Scientist: The surface this minibinder covers is mostly a face of β-strands on the chromophore lyase CpcS/CpeS from Synechococcales, where histidines lie among aromatic, aliphatic and polar side chains.

The target sequence is: MPLLPLERRGVSEPPGDPPVNQRLPLDSHLRRWFARNLGLWRSQRQYLFPTDEVLYLDMMIRVEIFAESQVGQPRYRFTWWPERETDFFERQPRYRREGVMEATLMGHQLQRERAYLEDMPVRTSIRQVDEHEVVFESHYADWHVLEHTRLIDQDRYRSRAIYSWERGELAIVEHHHETRMEDASAPIPA

The starting binder is: MKLKFLHIENFDPSLSKELDELEKEIKSKKYKLGNDEDSDDVKLLKKLVKKVDKDAKLFGNLFVDEPPLAKISFASKNFIVYLYFKKEN

Co-folded model of the target and the binder:
């Protein structure tokens, strides 16, 4: 079932979900899934763009839980930087070479400070497929973004596949293979 | 290599039966997909996907040596097929 045509066919918004019960229980399964992402990751990425251009990018990603909201919603900090020298960001200037982004898990939504493809806040819907895999879905500006993220081999690896439609046309496909790294800043016990 | 998991996103409900059959056929086969590249398996997968939509094309393939794995996706305007292969043990 195509995601964009369903949105464009004026999916009738049902009468709003009961807003007062935005006290939806914190989904313990999603909270546990996000906790499994904490730490340092090496991310080997392949990007495919509309002109059939293929680019590769090696990044480091640090995921931390740094706070909770007043109602107990966990807040995460994502920090990224290149693992090695690259001309990727000169060739694709919409992407930031390095940075920090904060996000809050609110039920089955992740409120992120910054979207992948535009410098703007975004609310990302989350569907948990099983204990290892979630699907993220975002709509912002002219973009519709779908991400499949799966933890593999006792959380040693993480597989991300990200599909981005611009005005209904599939424009960017990303394959990320991520490997958990030892956090060099952590003291080694005696 | 073995197929570890597969995702299909279908944007055309009229293709549901064909995509279900495609999933079954993809899961029924054995793949080599070694780190030295095995284009025969990629060609096979492309042929299978194009039976559903001739305009589908290979959108990405990522081969990694450590650990040995391959990630392959095919897409058209009507659907996405994403495949993840990993060497057993």
């Amino acid at each position: 079932m195509p995601l964009l045509p369903l949105e464009r066919r004026g999916v009738s918004e049902p009468p709003g979900d009961p807003p007062v019960n935005q006290r939806l229980p914190l989904d313990s399964h999603l909270r546990r899934w996000f906790a499994r992402n904490l730490g340092l990751w090496r991310s080997q990425r392949q990007y495919l763009f509309p002109t059939d251009e293929v680019l590769y990018l090696d990044m480091m990603i640090r995921v931390e839980i740094f706070a909770e909201s007043q109602v107990g919603q966990p807040r995460y900090r994502f920090t990224w930087w290149p693992e090695r020298e690259t001309d990727f960001f000169e060739r694709q200037p919409r992407y930031r070479r390095e940075g920090v982004m904060e996000a809050t898990l609110m039920g089955h939504q992740l409120q992120r400070e910054r979207a992948y493809l535009e410098d703007m806040p975004v609310r990302t819907s989350i569907r948990q497929v099983d204990e290892h895999e979630v699907v993220f879905e975002s709509h912002y500006a002219d973009w519709h973004v779908l991400e499949h993220t799966r933890l593999i081999d006792q959380d040693r690896y993480r597989s991300r596949a990200i599909y981005s439609w611009e005005r209904g046309e599939l424009a960017i496909v990303e394959h990320h293979h991520e490997t958990r790294m030892e956090d060099a800043s952590a003291p080694i016990p005696a | 290599m073995k197929l570890k998991f597969l995702h299909i996103e279908n944007f055309d409900p009229s293709l549901s039966k064909e995509l279900d059959e495609l999933e079954k056929e993809i899961k029924s086969k054995k793949y080599k997909l070694g780190n030295d590249e095995d284009s025969d398996d990629v060609k096979l997968l492309k042929k299978l996907v194009k039976k559903v939509d001739k305009d589908a094309k290979l959108f990405g393939n990522l081969f990694v040596d450590e650990p040995p794995l391959a990630k392959i996706s095919f897409a058209s305007k009507n659907f996405i097929v994403y495949l993840y292969f990993k060497k057993e043990n």

Colleague: The binder meets that face with four strands of its own and nearby loops. All structures and outcomes here are computed rather than measured, so every effect on binding is a prediction.

Scientist: What does E9L/Y82R do, on the binder's first and fourth strands?

Colleague: It ranks far worse than the start. Binder E9 lies against target L146 and hydrogen-bonds to H148, while binder Y82 bonds to target S159 and rests on A161. The variant cannot be placed reliably on the target, and either substitution could be responsible.

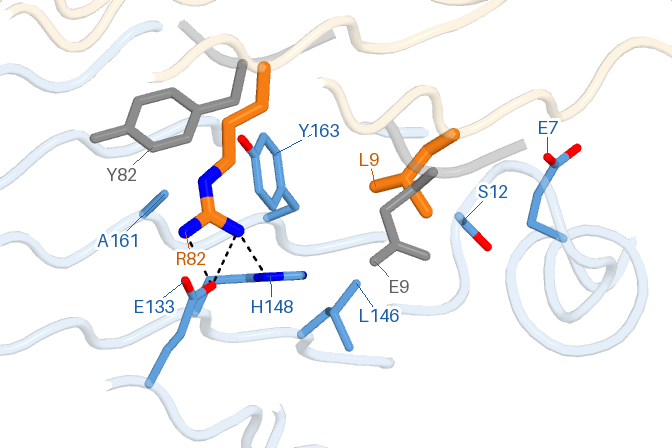
E9L/Y82R near target L146, H148 and A161, with old side chains gray, new ones orange and target residues blue. Only one of the repeated predictions is pictured each time, with dashes for its possible hydrogen bonds; the text follows the consensus of the predictions, so the two can differ.

Scientist: And P67Y/Y82I?

Colleague: That ranks worse. In a binder loop, Y67 keeps proline's contact with target Y157, reaches H177 and E178, and bonds to the backbone of R158 and S159. Binder I82 touches target Y163 instead of S159 and A161. The binder shifts, and its F5 and H7 lose target R150 and H148, so the local gains may come at a cost elsewhere.

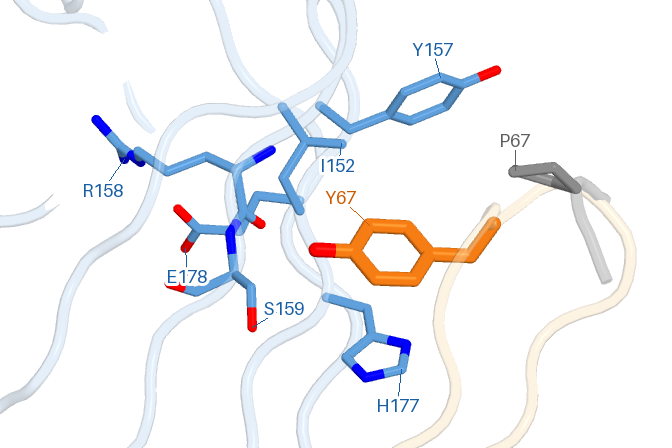
P67Y beside target Y157, R158, S159 and H177.

Scientist: How does I72L/Y84R fare?

Colleague: Worse than the start. Binder I72, on the third strand, only grazes target H175, whereas binder Y84, on the fourth, sits against target I152 and S159. Arginine may suit that partly hydrophobic spot poorly, but the variant's placement is uncertain and the two effects cannot be separated.

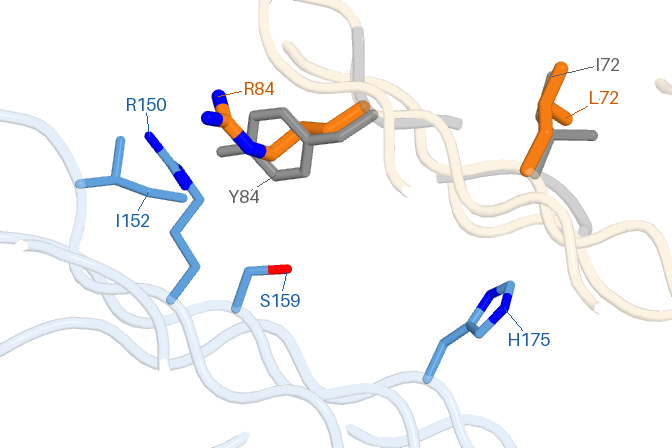
I72L/Y84R with target R150, I152, S159 and H175.

Scientist: What about Y82N alone?

Colleague: It ranks far worse, with no dependable arrangement of the complex. Asparagine can hydrogen-bond, but is probably too small to fill the ring's place over target A161.

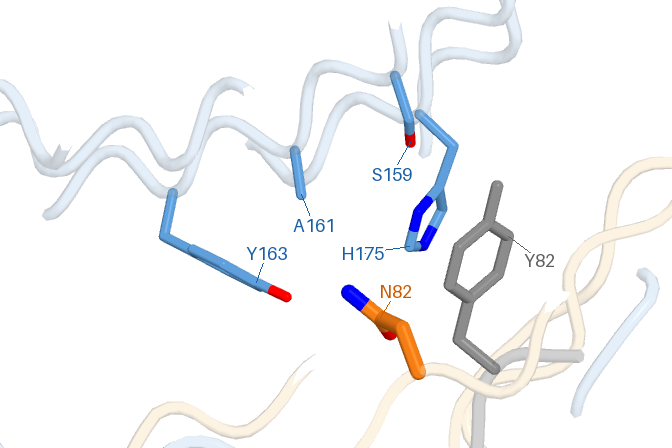
Y82N among target S159, A161, Y163 and H175.

Scientist: What happens with F11G/G60E?

Colleague: This variant also ranks far worse. Binder F11, in a loop, touches target P2, L3 and W165, and binder G60, on the second strand, skims target Q46, L48 and H175. Removing a hydrophobic side chain or crowding in a charge could each hurt, and no trustworthy pose distinguishes them.

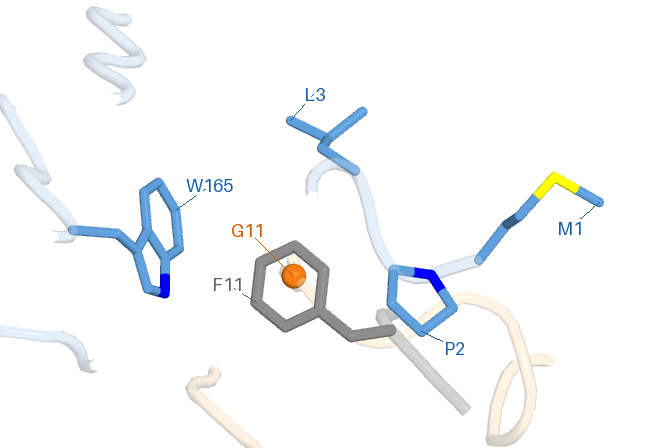
F11G laid onto the earlier design's pose, near target P2, L3 and W165.

Scientist: And E9R/N10F, both on the first strand?

Colleague: The pair ranks worse, and where it sits is unclear. Binder N10 has no consistent partner to lose. That casts suspicion on reversing the charge beside target H148, though the added phenylalanine may matter too.

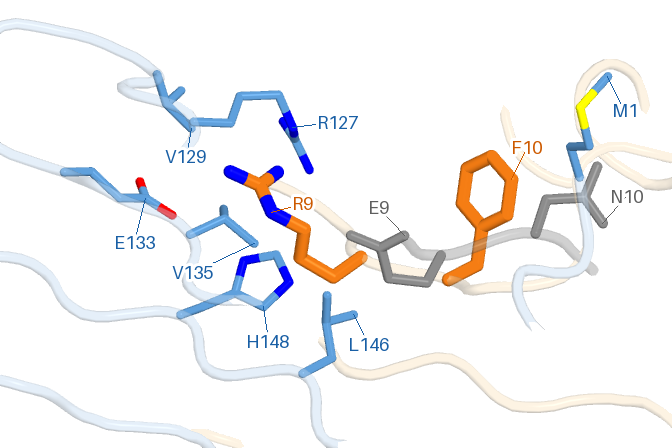
E9R/N10F laid onto the earlier design's pose, near target R127, E133, L146 and H148.

Scientist: What does E9I do by itself?

Colleague: It ranks worse, again without a reliable placement. Isoleucine might seem a match for target L146, but its side chain cannot replace glutamate's hydrogen bond to target H148. That suggests the polar tip is useful.

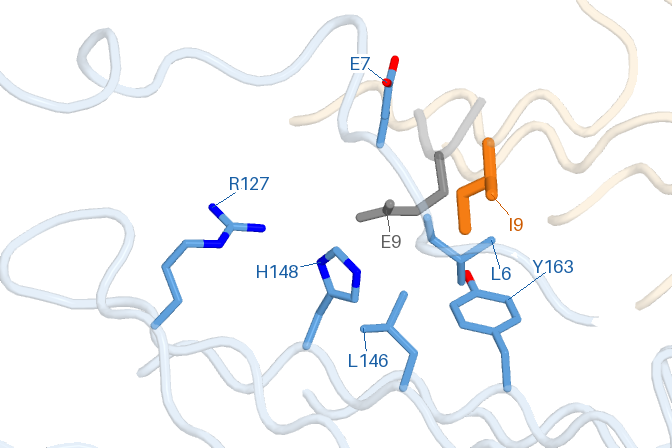
E9I near target R127, L146 and H148.

Scientist: How about E9F/L62I?

Colleague: Far worse than the start, with no settled pose. Phenylalanine likewise gives up the carboxylate, while isoleucine moves the branch point of second-strand L62, which rests on target H175. Their separate costs are unknown.

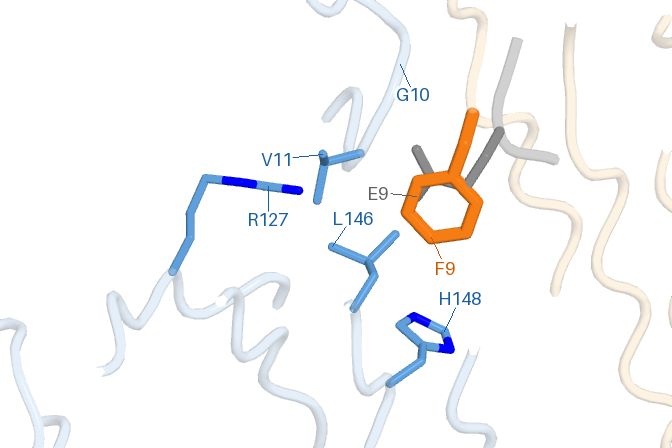
E9F beside target R127, L146 and H148.

Scientist: What comes of L69V, on the third strand?

Colleague: It ranks far better and becomes the best design so far. Valine touches target H177 just as leucine does. Elsewhere, binder F5 gains target I152, binder N61 adds a hydrogen bond to target Q46, and binder L62 settles against that glutamine, although binder V64 loses target H177. The shorter side chain may let the surrounding strands seat more comfortably.

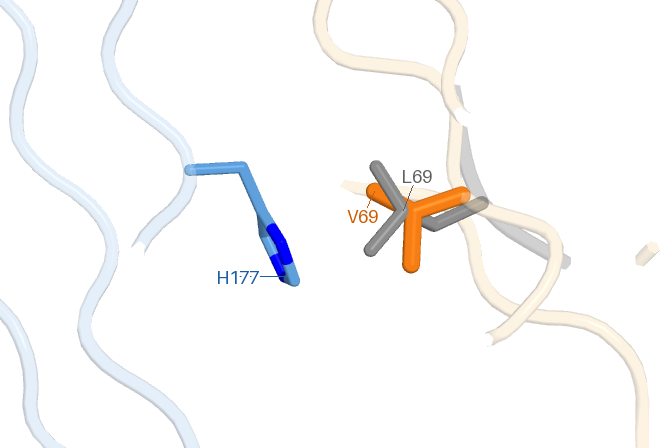
L69V against target H177.

Scientist: With V69 carried forward, what does S73E do?

Colleague: It ranks far worse. Binder S73, also on the third strand, hydrogen-bonds to target Y163 and H175. The variant has no convincing pose, plausibly because a longer, charged side chain cannot fit where a small hydroxyl meets those rings.

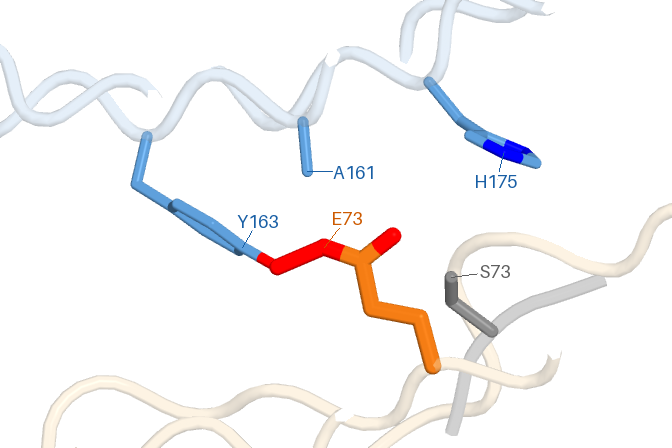
S73E with target A161, Y163 and H175.

Scientist: And P67Y as a single substitution?

Colleague: Far worse than the best design so far. Tyrosine keeps target Y157, adds S159 and H177, and bonds to the target backbone at R158 and S159. But the binder moves: its F5 trades target I152 for V129 and E133, and its H7 loses hydrogen bonds to target E133 and H148. A better-connected loop apparently fails to repay the disturbance to the first strand.

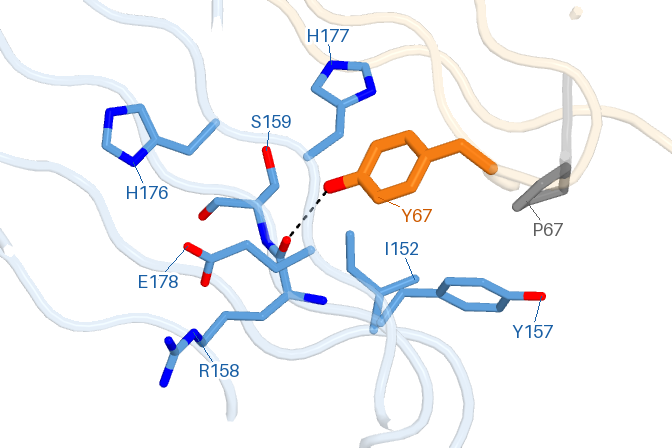
P67Y among target Y157, R158, S159 and H177.

Scientist: Where does P67I/V69Q land?

Colleague: It ranks far worse and cannot be positioned with confidence. It replaces both the rigid proline against target Y157 and the compact valine against target H177, so altered loop shape, a longer polar side chain or both may be at fault.

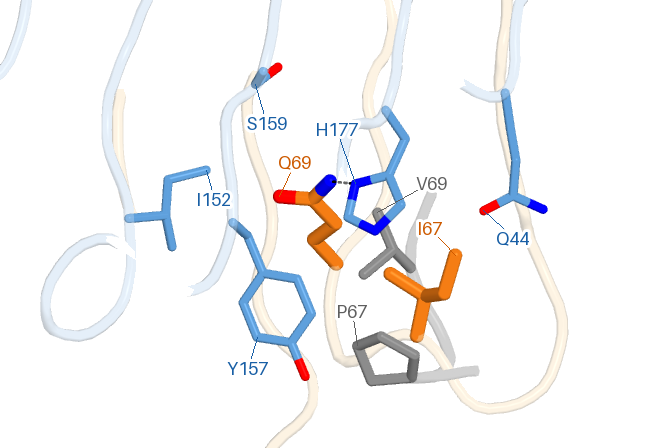
P67I/V69Q near target Y157, S159 and H177.

Scientist: What about F11L?

Colleague: The ranking is about the same, so F11 stays. Leucine preserves the contact with target W165, and binder V64 regains target H177. An aliphatic side chain seems able to do the ring's job here.

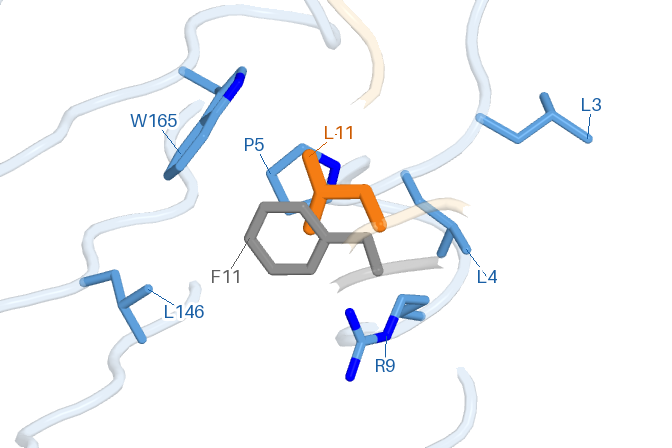
F11L near target L146 and W165.

Scientist: How does P67L/Y84H compare?

Colleague: It ranks far worse. Binder L67 keeps target Y157 and adds H177, but binder H84 finds no stable partner, where tyrosine touches target I152 and S159 and bonds to H177. The binder shifts, losing hydrogen bonds from its N61 to target Q46 and its K71 to the target R160 backbone. Losing tyrosine's reach is a plausible cause, but so is losing proline.

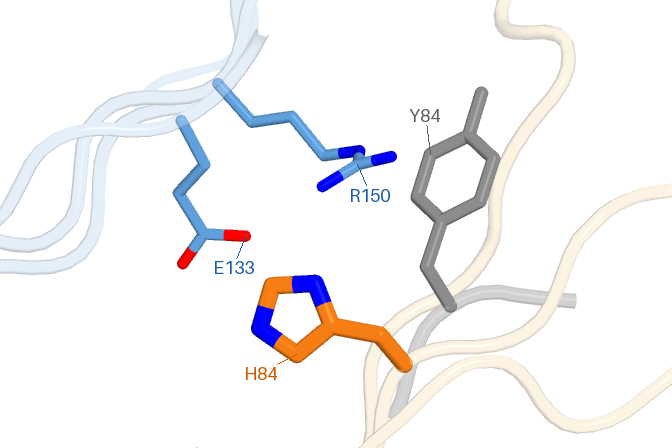
Y84H with the old binder laid onto the new pose, near target E133 and R150.

Scientist: And I80Y/Y82H, together on the fourth strand?

Colleague: This ranks better and is now the best design so far. Binder Y80 keeps isoleucine's contacts with target Y163 and W165, extends to L146, and hydrogen-bonds to H148. Binder H82 stays against target A161 and H175 without the bond to S159. Binder F59 gains a backbone bond to target H175 and binder L62 reaches target Y56, while binder S73 loses its bond to H175. This comparison alone cannot divide the credit.

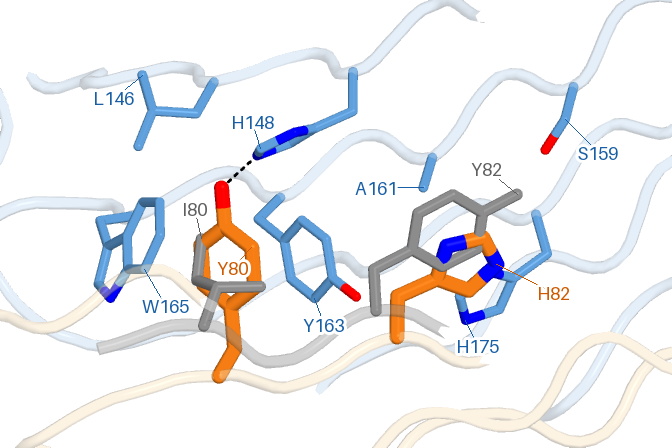
I80Y/Y82H with target H148, A161, Y163, W165 and H175.

Scientist: Keeping both, what does E9F/F11I do?

Colleague: It ranks far worse, leaving the pose unresolved. In the best design so far, binder E9 forms a salt bridge with target R127, and binder F11 lies against target L146 and W165. Losing the acid fits the other results at position 9, though isoleucine may contribute.

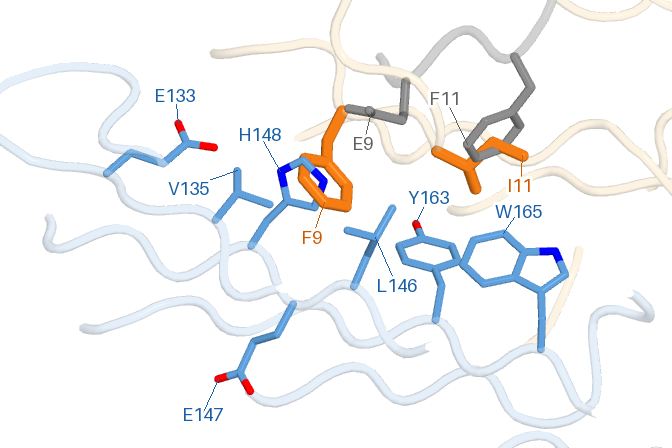
E9F/F11I laid onto the earlier design's pose, near target L146, H148 and W165.

Scientist: What about D20T/N61H?

Colleague: That variant ranks worse. Binder position 20, in a helix, has no lasting target contact either way. On the second strand, H61 keeps the backbone bond to target Q46 but loses asparagine's side-chain bond. Binder F59 and L62 also lose backbone bonds, and L62 leaves target Y56. This suggests a loosened strand, without excluding an indirect effect of D20T.

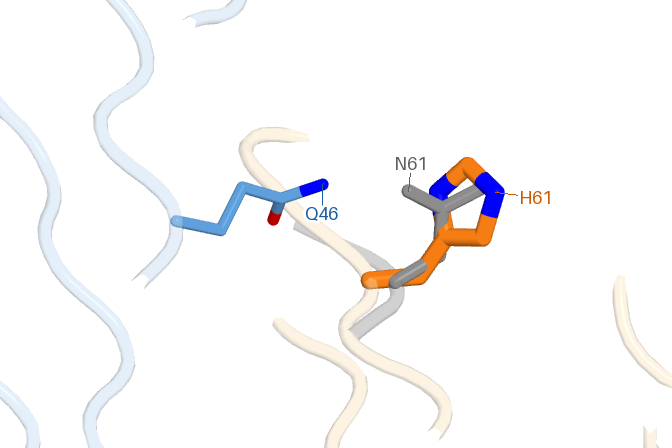
N61H beside target Q46.

Scientist: And H82Y, restoring the tyrosine?

Colleague: It ranks worse, so H82 stays. Both rings touch target A161 and H175. Tyrosine recovers the bond to target S159, but binder F59 loses its backbone bond to target H175. Alongside binder Y80, then, histidine is favored, perhaps because the smaller ring lets the second strand sit better.

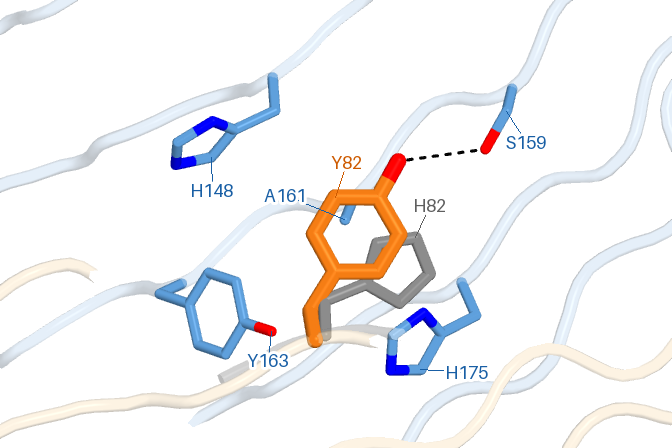
H82Y among target S159, A161 and H175.

Scientist: Which design is best overall?

Colleague: The one carrying L69V/I80Y/Y82H, which ranks far better than the start and has a confidently predicted interface.

Its sequence is: MKLKFLHIENFDPSLSKELDELEKEIKSKKYKLGNDEDSDDVKLLKKLVKKVDKDAKLFGNLFVDEPPVAKISFASKNFYVHLYFKKEN

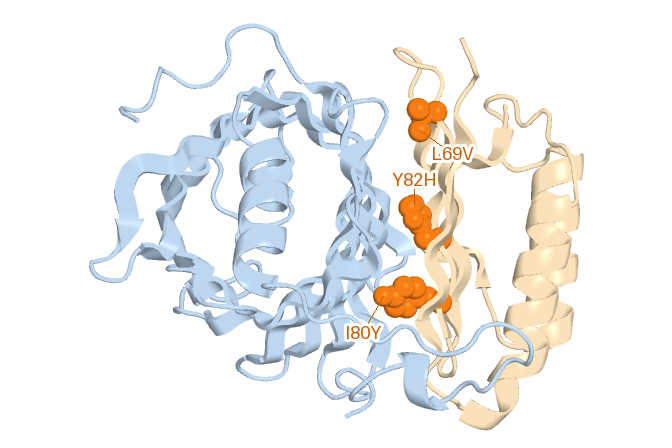
The whole final complex, with the target pale blue, the binder pale orange and the side chains changed by L69V/I80Y/Y82H as orange spheres.

Scientist: So what does this target want from a binder?

Colleague: The predictions favor rings along the binder's fourth strand: H82 over target A161 and H175, Y84 toward target I152 and H177, and Y80 across target H148, Y163 and W165, although neither tyrosine's contribution is isolated. On the third strand they favor small side chains, with valine at 69 against target H177 and serine at 73 by target Y163.

Around these, they favor an acid at binder position 9 near target R127, phenylalanine or leucine at 11 against target W165, proline at 67 against target Y157, and probably asparagine at 61 for target Q46. They argue against a hydrophobic residue at 9, glutamate at 73, giving up the ring at 82, and bulk at 67 that gains local contacts while displacing the rest of the binder.